Minibinder variants against Giardia intestinalis ClpB

The target is the ATP-dependent Clp protease ATP-binding subunit ClpB from Giardia intestinalis.

Target sequence: MSSQNRVAEFLQVRNQLESNYKDSRGRLKGLVDELSNLKQRAKDCLKKHDREGAKRYLYRMHDIRRQTDLLVMVIKKQQTLISEMDAKLSHVQS

Starting binder: SDVWEHGSDDEVLDADVPMLVAFIRARRRRAGKTEAEIDALEADFDAAAFLQSPLGRQTVRIVRGYFRQIGRARRRARELFGDDD

Computed backbone of the complex, before any changes:
């Protein structure tokens, strides 16, 4: 395979990885938005002196935070690999 | 290191419990919580039970999908330009 064909395929792999990165970031944004929503609902419960309602929303926020932690781990690895691939492309094309 | 890519769901869950606990503790410290507050919150949380729950298992499947994609990308990149600079 020629060097130009290998560069084109390497870029294709890198671009698919960036697409996956954008998808995982979109999932993360959705979870962060849900955390804001649950926080507001818990606050509204506390204003009404509904301690049990607030507690249920706070427990659900705990679950969402755990999901965000795992997804951040994915995103960091995606970023690192993309950066490594970009550095290699720069080296090969210089 | 490749348990996320190749291991069974149970192997992934076993490997991730300490790491999940460490991530949660670190986030709480950055939010300003004391060690005593963190310990109390941990007494209320069962990380192993979360990872075994339907929600935790669904999350693991999604995350494994991303790690498999990362692994495929890394292997293909190595085949094309990995060991040669």
């Amino acid at each position: 395979m020629s060097s130009q064909n290998r560069v084109a395929e390497f870029l294709q792999v890198r671009n698919q990885l960036e697409s996956n990165y954008k998808d995982s970031r979109g999932r993360l944004k959705g979870l962060v938005d849900e955390l804001s929503n649950l926080k507001q609902r818990a606050k509204d419960c506390l204003k009404k002196h509904d301690r049990e309602g607030a507690k249920r929303y706070l427990y659900r926020m705990h679950d969402i935070r755990r999901q965000t932690d795992l997804l951040v781990m994915v995103i960091k690895k995606q970023q690192t690999l993309i950066s490594e691939m970009d550095a290699k492309l720069s080296h090969v094309q210089s | 290191s490749d348990v996320w890519e190749h291991g069974s769901d149970d192997e992934v869950l076993d490997a991730d419990v300490p790491m999940l606990v460490a991530f949660i503790r670190a986030r709480r410290r950055r939010a300003g919580k004391t060690e005593a507050e963190i310990d109390a919150l941990e007494a209320d949380f069962d990380a192993a039970a979360f990872l075994q729950s339907p929600l935790g298992r669904q999350t693991v499947r999604i995350v494994r999908g991303y790690f498999r994609q990362i692994g495929r990308a890394r292997r293909r990149a190595r085949e094309l330009f990995g060991d040669d600079d």

All structures and binding outcomes here are computed predictions, not measurements.

Round 1. Carrying Y66R, the complex is predicted to be less stable than with the starting binder, the first incumbent. Binder Tyr66, on helix 4, hydrogen-bonds to target Asp23, Arg27 and the Ser24 backbone, and rests against Leu71 and Val74. The variant cannot be placed reliably, but arginine would lose the ring and bring a positive charge near target Arg27.

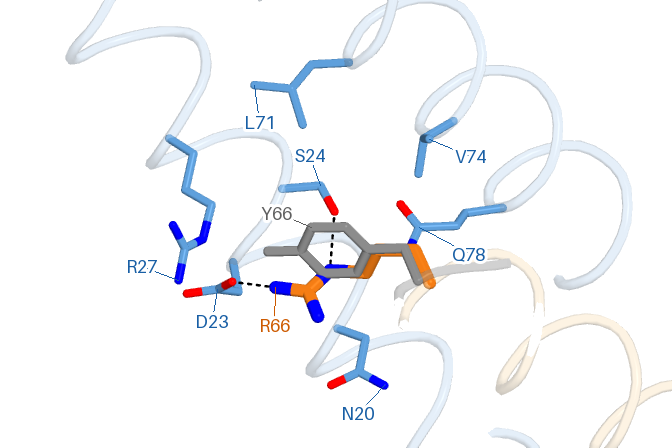
Y66R, with the old side chain gray, the new one orange, and target residues including Asp23, Ser24 and Arg27 blue. Dashes in these pictures mark polar contacts in a single prediction; a bond that most other predictions lack is treated as absent in the text.

Round 2. Owing to F50Q, the modelled complex weakens. Binder Phe50, on helix 3, lies against target Asp63 and Arg66. The variant's pose is uncertain; a flexible, polar glutamine plausibly covers these side chains less well than a flat ring does.

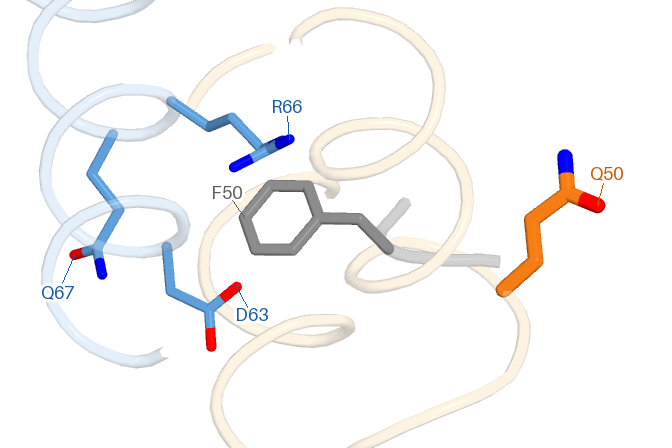
F50Q laid onto the earlier pose, beside target Asp63, Arg66 and Gln67.

Round 3. With Y66N present, the binder's hold is expected to loosen greatly. No dependable pose emerges. Asparagine can form hydrogen bonds, but is probably too short to span tyrosine's polar and hydrophobic partners.

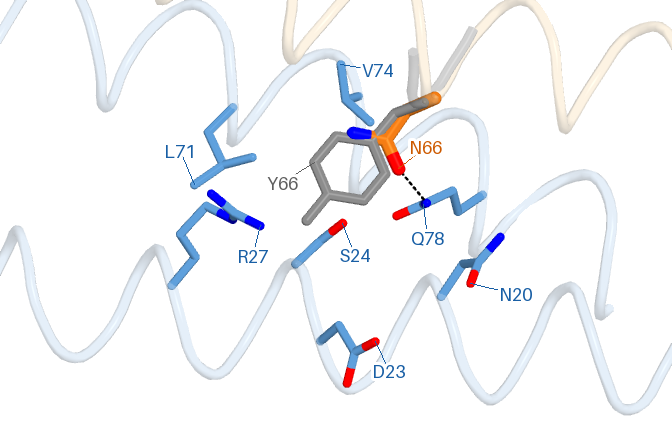
Y66N among target Asp23, Arg27, Leu71 and Val74.

Round 4. Carrying A73Y, the modelled complex appears about as stable as the incumbent, which stays. Binder Ala73, on helix 4, only grazes target Val13, Leu17 and Leu81, whereas tyrosine settles against Phe10, Leu81 and Met85. Among other shifts, binder Ala77 loses target Met85 and binder Phe50 loses target Arg66, so gains and losses may cancel.

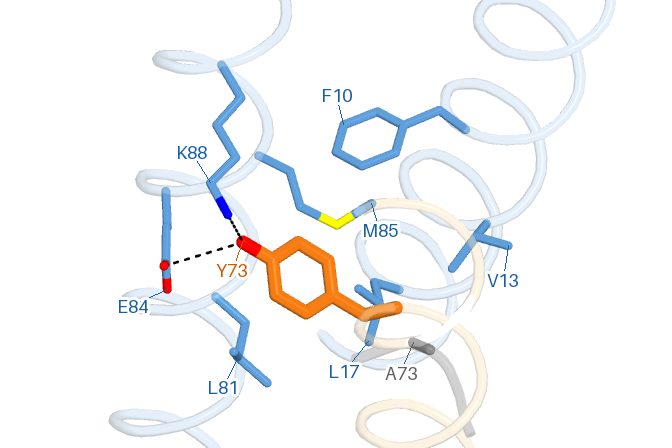
A73Y near target Phe10, Leu81 and Met85.

Round 5. Owing to Y66H, the predicted complex weakens sharply. The binder's placement is again unclear. Histidine keeps a ring, but presumably lacks the reach and hydrophobic surface that let tyrosine meet both target Asp23 and Leu71.

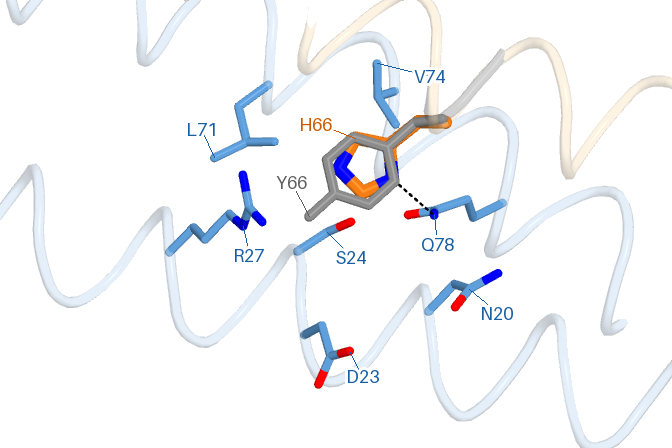
Y66H with target Asp23, Ser24, Arg27 and Leu71.

Round 6. With A73I and R74W present, the hold is predicted to become far looser. These helix 4 swaps put bulky side chains next to each other, where binder Ala73 and Arg74 face target Leu81. Crowding is possible, but there is no trustworthy pose, and neither swap can be blamed alone.

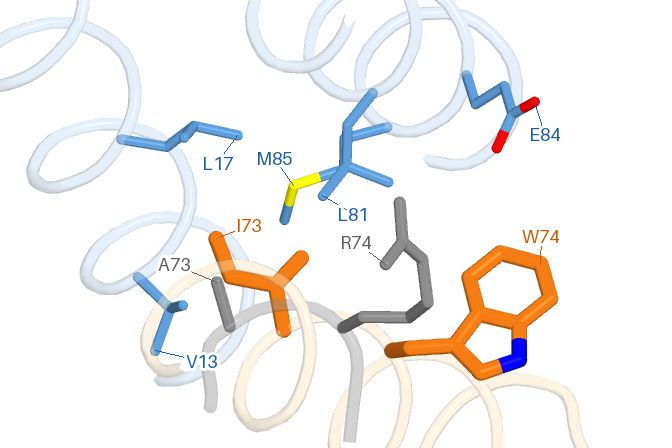
A73I and R74W near target Val13, Leu17, Leu81 and Met85.

Round 7. Carrying L20F, the complex is predicted to be more stable, and this variant becomes the incumbent. Binder Leu20, on helix 1, hardly reaches target Arg66 and Asp69. Phenylalanine packs against target Arg66 and Leu70, probably filling space that leucine leaves open. Binder Glu42 also gains a salt bridge to target Arg66, although binder Arg30 comes near the like-charged target Lys76.

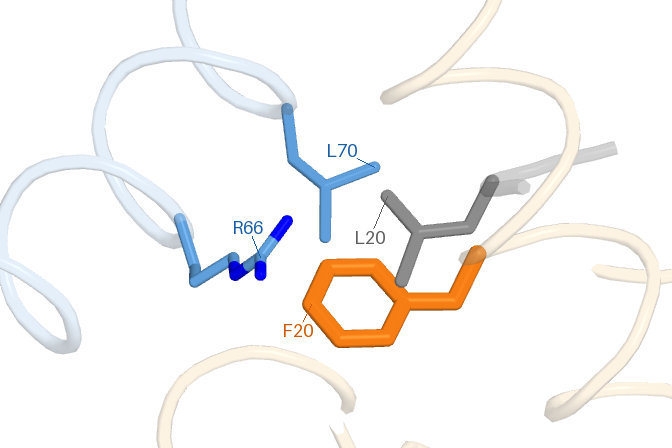
L20F beside target Arg66 and Leu70, with the old binder laid onto the new pose.

Round 8. Owing to R76N, the computed complex weakens. Binder Arg76, on helix 4, forms a salt bridge with target Glu9 and touches Val13. Asparagine meets target Val13 and Phe10 but has no charge to pair with Glu9, the likely cost. Binder Leu80 and Phe81 lose contacts too.

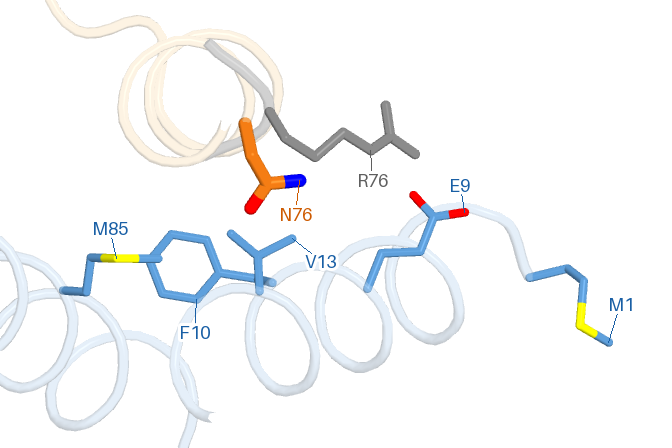
R76N facing target Glu9, Phe10 and Val13.

Round 9. With W4L present, the hold is expected to loosen. Binder Trp4 reaches target Leu70 from the N-terminal loop, while leucine finds no lasting contact. Being hydrophobic is apparently not enough here without the reach of the indole.

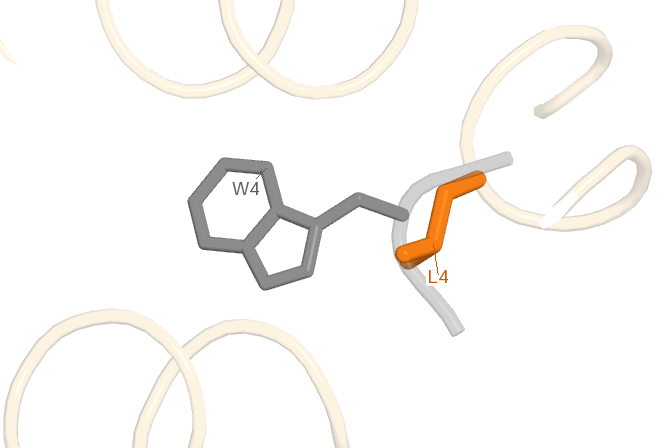
W4L, with the old binder laid onto the new pose and no target residue close enough to draw.

Round 10. Carrying A26L and T59F, the modelled complex appears far less stable than the incumbent. Binder position 26, on helix 1, has no consistent target contact before or after. On helix 4, Phe59 packs against target Gln67 and Leu70 as Thr59 does, but loses the hydrogen bond to Gln67. That loss and the added bulk may matter, though the two swaps are not separated.

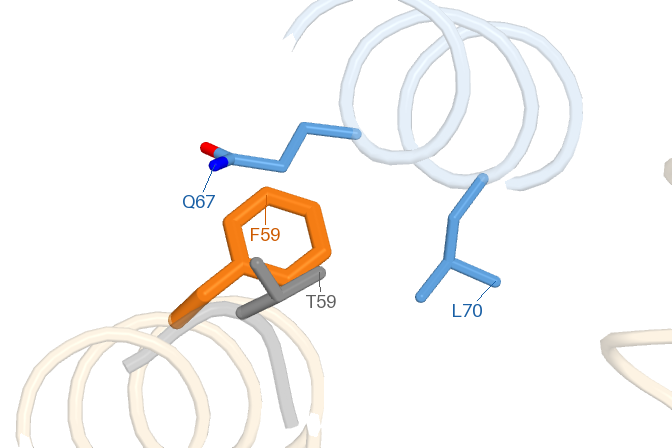
T59F beside target Gln67 and Leu70.

Round 11. Owing to F81D, the predicted complex weakens. At the end of helix 4, binder Phe81 nestles among target Arg6, Val7, Phe10, Lys88 and Val92. Aspartate trades this packing for a salt bridge to target Lys88, and the pose shifts. The charge pair seems a poor exchange for covering a largely hydrophobic patch.

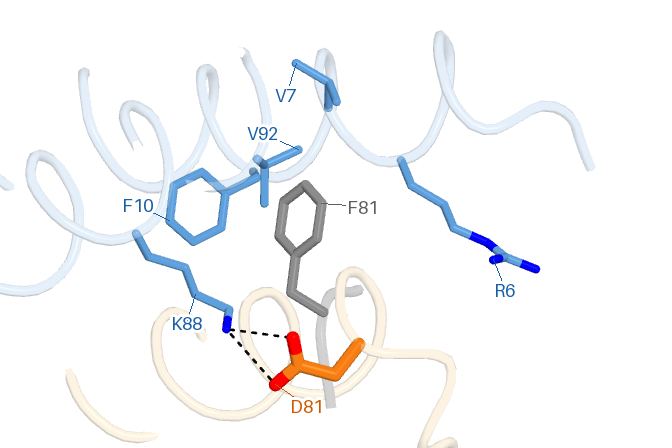
F81D among target Val7, Phe10, Lys88 and Val92.

Round 12. With L80Y present, the hold is predicted to slacken. Binder Leu80, on helix 4, lies against target Arg6, Glu9 and Phe10, with a backbone hydrogen bond to Arg6. Tyrosine keeps only the packing with target Arg6, and binder Phe81 loses target Arg6 and Val7, suggesting that the larger ring unsettles its neighbour.

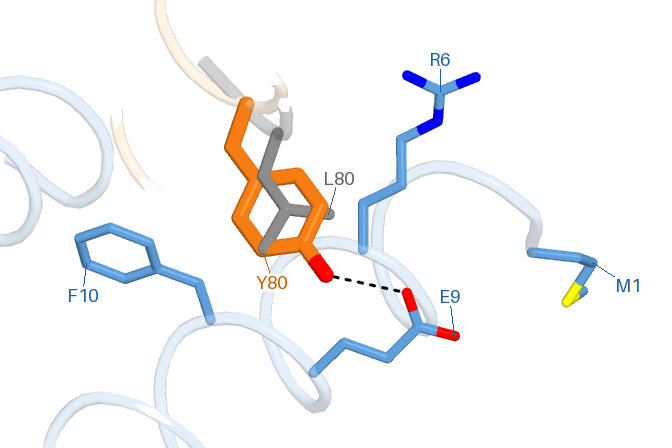
L80Y near target Arg6, Glu9 and Phe10.

Round 13. Carrying F23V and Q69L, the modelled complex appears less stable than the incumbent. Binder position 23, on helix 1, switches from target Met73 to Leu70. On helix 4, binder Gln69 gives up a hydrogen bond to target Asn20 for leucine's packing against Gln16, Leu17 and Asn20. The pose moves and binder Tyr66 loses its bond to target Asp23, a likely cost that cannot be assigned to either swap.

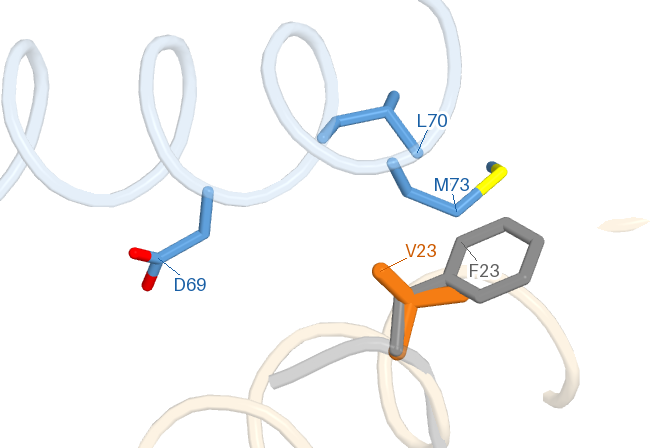
F23V with target Asp69, Leu70 and Met73.

Round 14. Owing to T59L, the computed complex weakens. Leucine still touches target Gln67 and Leu70 but has no hydroxyl to bond with Gln67. Together with round 10, this suggests that binder position 59 suits a small, hydrogen-bonding side chain.

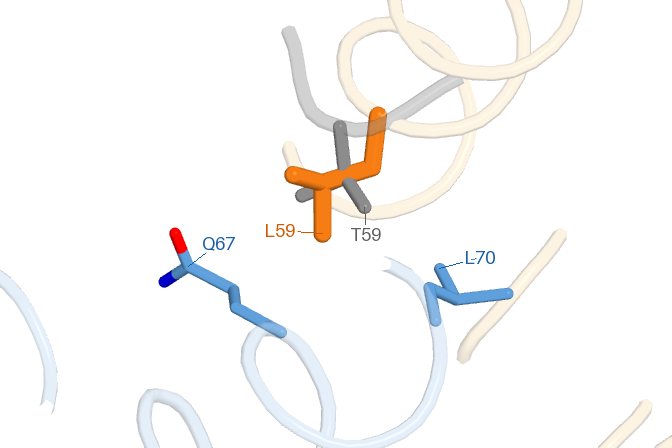
T59L beside target Gln67 and Leu70.

Round 15. With L55M and V63L present on helix 4, the hold is expected to loosen. Binder Met55 keeps leucine's contacts with target Asp63 and Gln67. Binder Leu63 retains target Leu70 but loses Val74, which valine also touches. Shape may matter more than added hydrophobic bulk, though either swap could be responsible.

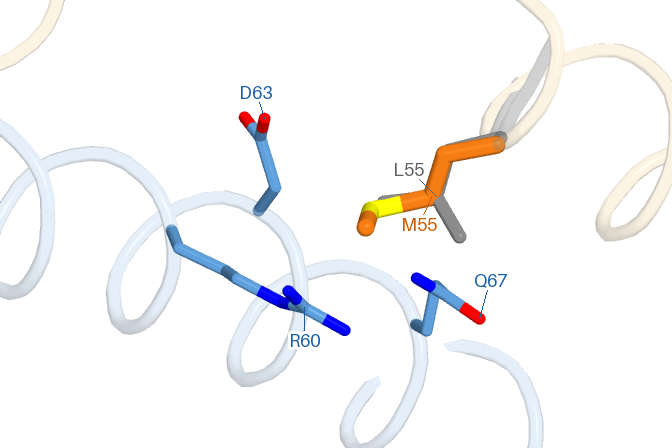
L55M near target Arg60, Asp63 and Gln67.

Round 16. Carrying F23A and F50W, the complex is predicted to be far more stable, and both swaps join L20F in the incumbent. Binder Trp50 keeps phenylalanine's packing with target Asp63 and Arg66, extends to Gln67, and adds a hydrogen bond to Asp63, presumably through its indole NH. Binder Ala23 touches target Asp69 instead of Met73. Shrinking one side chain while enlarging another may let the surfaces sit closer, but the credit belongs to the pair.

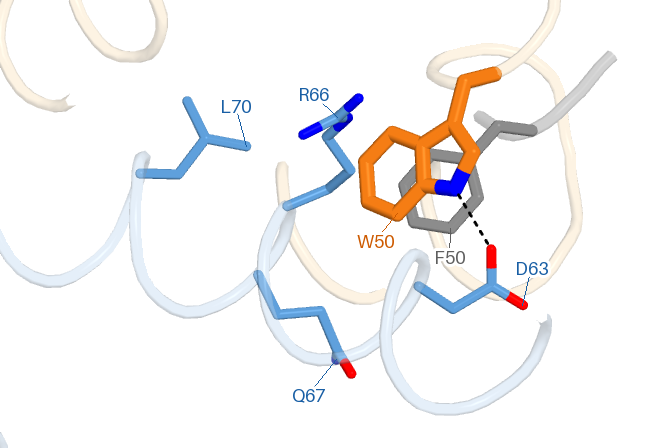
F50W with target Asp63, Arg66, Gln67 and Leu70.

Round 17. After F81L, the predicted complex stays about as strong as before, and the incumbent keeps Phe81. Leucine retains target Phe10, gives up Arg6, Val7 and Val92, and gains packing and a backbone hydrogen bond with Lys88. Binder Asp84 also forms a salt bridge with target Lys88. Set against F81D, this suggests that hydrophobic character matters more here than a ring.

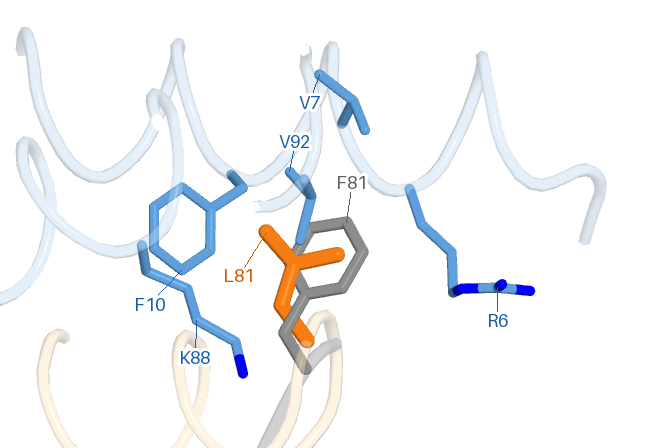
F81L among target Val7, Phe10, Lys88 and Val92.

Round 18. With W50Y present, the hold is predicted to loosen. Tyrosine still covers target Asp63 and Arg66, but its hydrogen bond goes to the Asp63 backbone and it no longer reaches Gln67. Binder Thr59 also loses its bond to target Gln67. The broader indole appears to fit this site better.

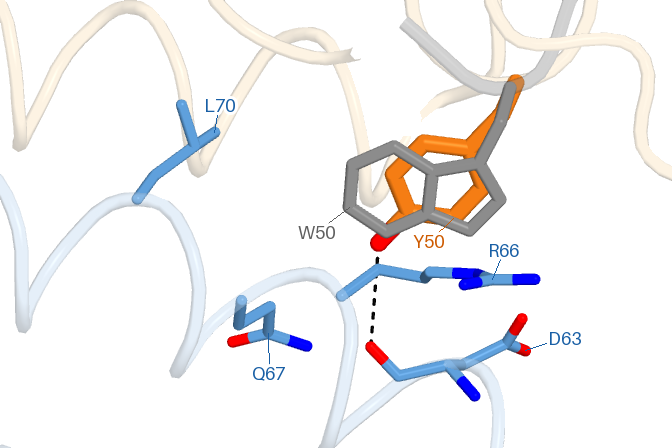
W50Y beside target Asp63, Arg66 and Gln67.

Round 19. Carrying D16M, the modelled complex appears more stable than the incumbent, and the swap is kept. Binder Asp16, on helix 1, makes no persistent target contact, whereas methionine reaches target Leu70. A flexible, nonpolar chain likely suits that leucine better than a carboxylate does. Binder Glu42 regains the salt bridge to target Arg66 lost in round 16, while binder Val63 loses target Leu70.

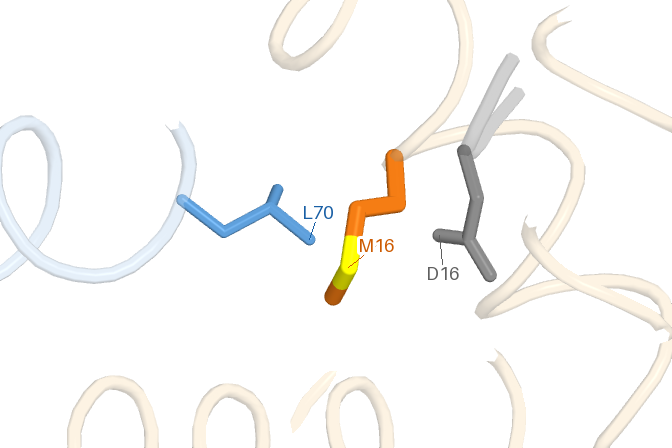
D16M next to target Leu70.

The best design carries D16M, L20F, F23A and F50W. It is predicted to bind far better than the start, and its interface is modelled with confidence.

Its sequence: SDVWEHGSDDEVLDAMVPMFVAAIRARRRRAGKTEAEIDALEADFDAAAWLQSPLGRQTVRIVRGYFRQIGRARRRARELFGDDD

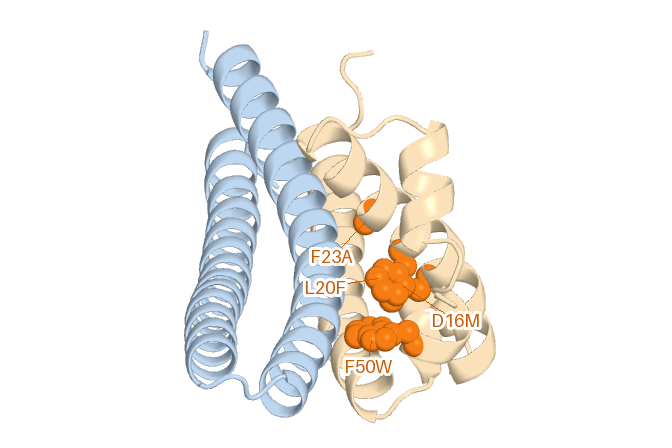
The whole final complex, with the target pale blue, the binder pale orange and the side chains that differ from the start as orange spheres.

Around target Asp63, Arg66, Gln67 and Leu70, the predictions favor broad packing with well-placed hydrogen bonds. On the binder, that means methionine at 16, phenylalanine at 20, tryptophan at 50 paired with alanine at 23, and the small, polar threonine at 59. Tryptophan is also preferred to leucine at binder position 4.

Further along binder helix 4, they favor Tyr66 to join polar and hydrophobic partners, Arg76 opposite target Glu9, Leu80 against target Arg6 and Phe10, and phenylalanine or leucine at binder position 81. They argue against replacing binder Tyr66, putting glutamine at 50 or aspartate at 81, and trading a hydrogen bond or salt bridge for packing alone. Extra bulk on helix 4 brings no predicted gain in any variant tried.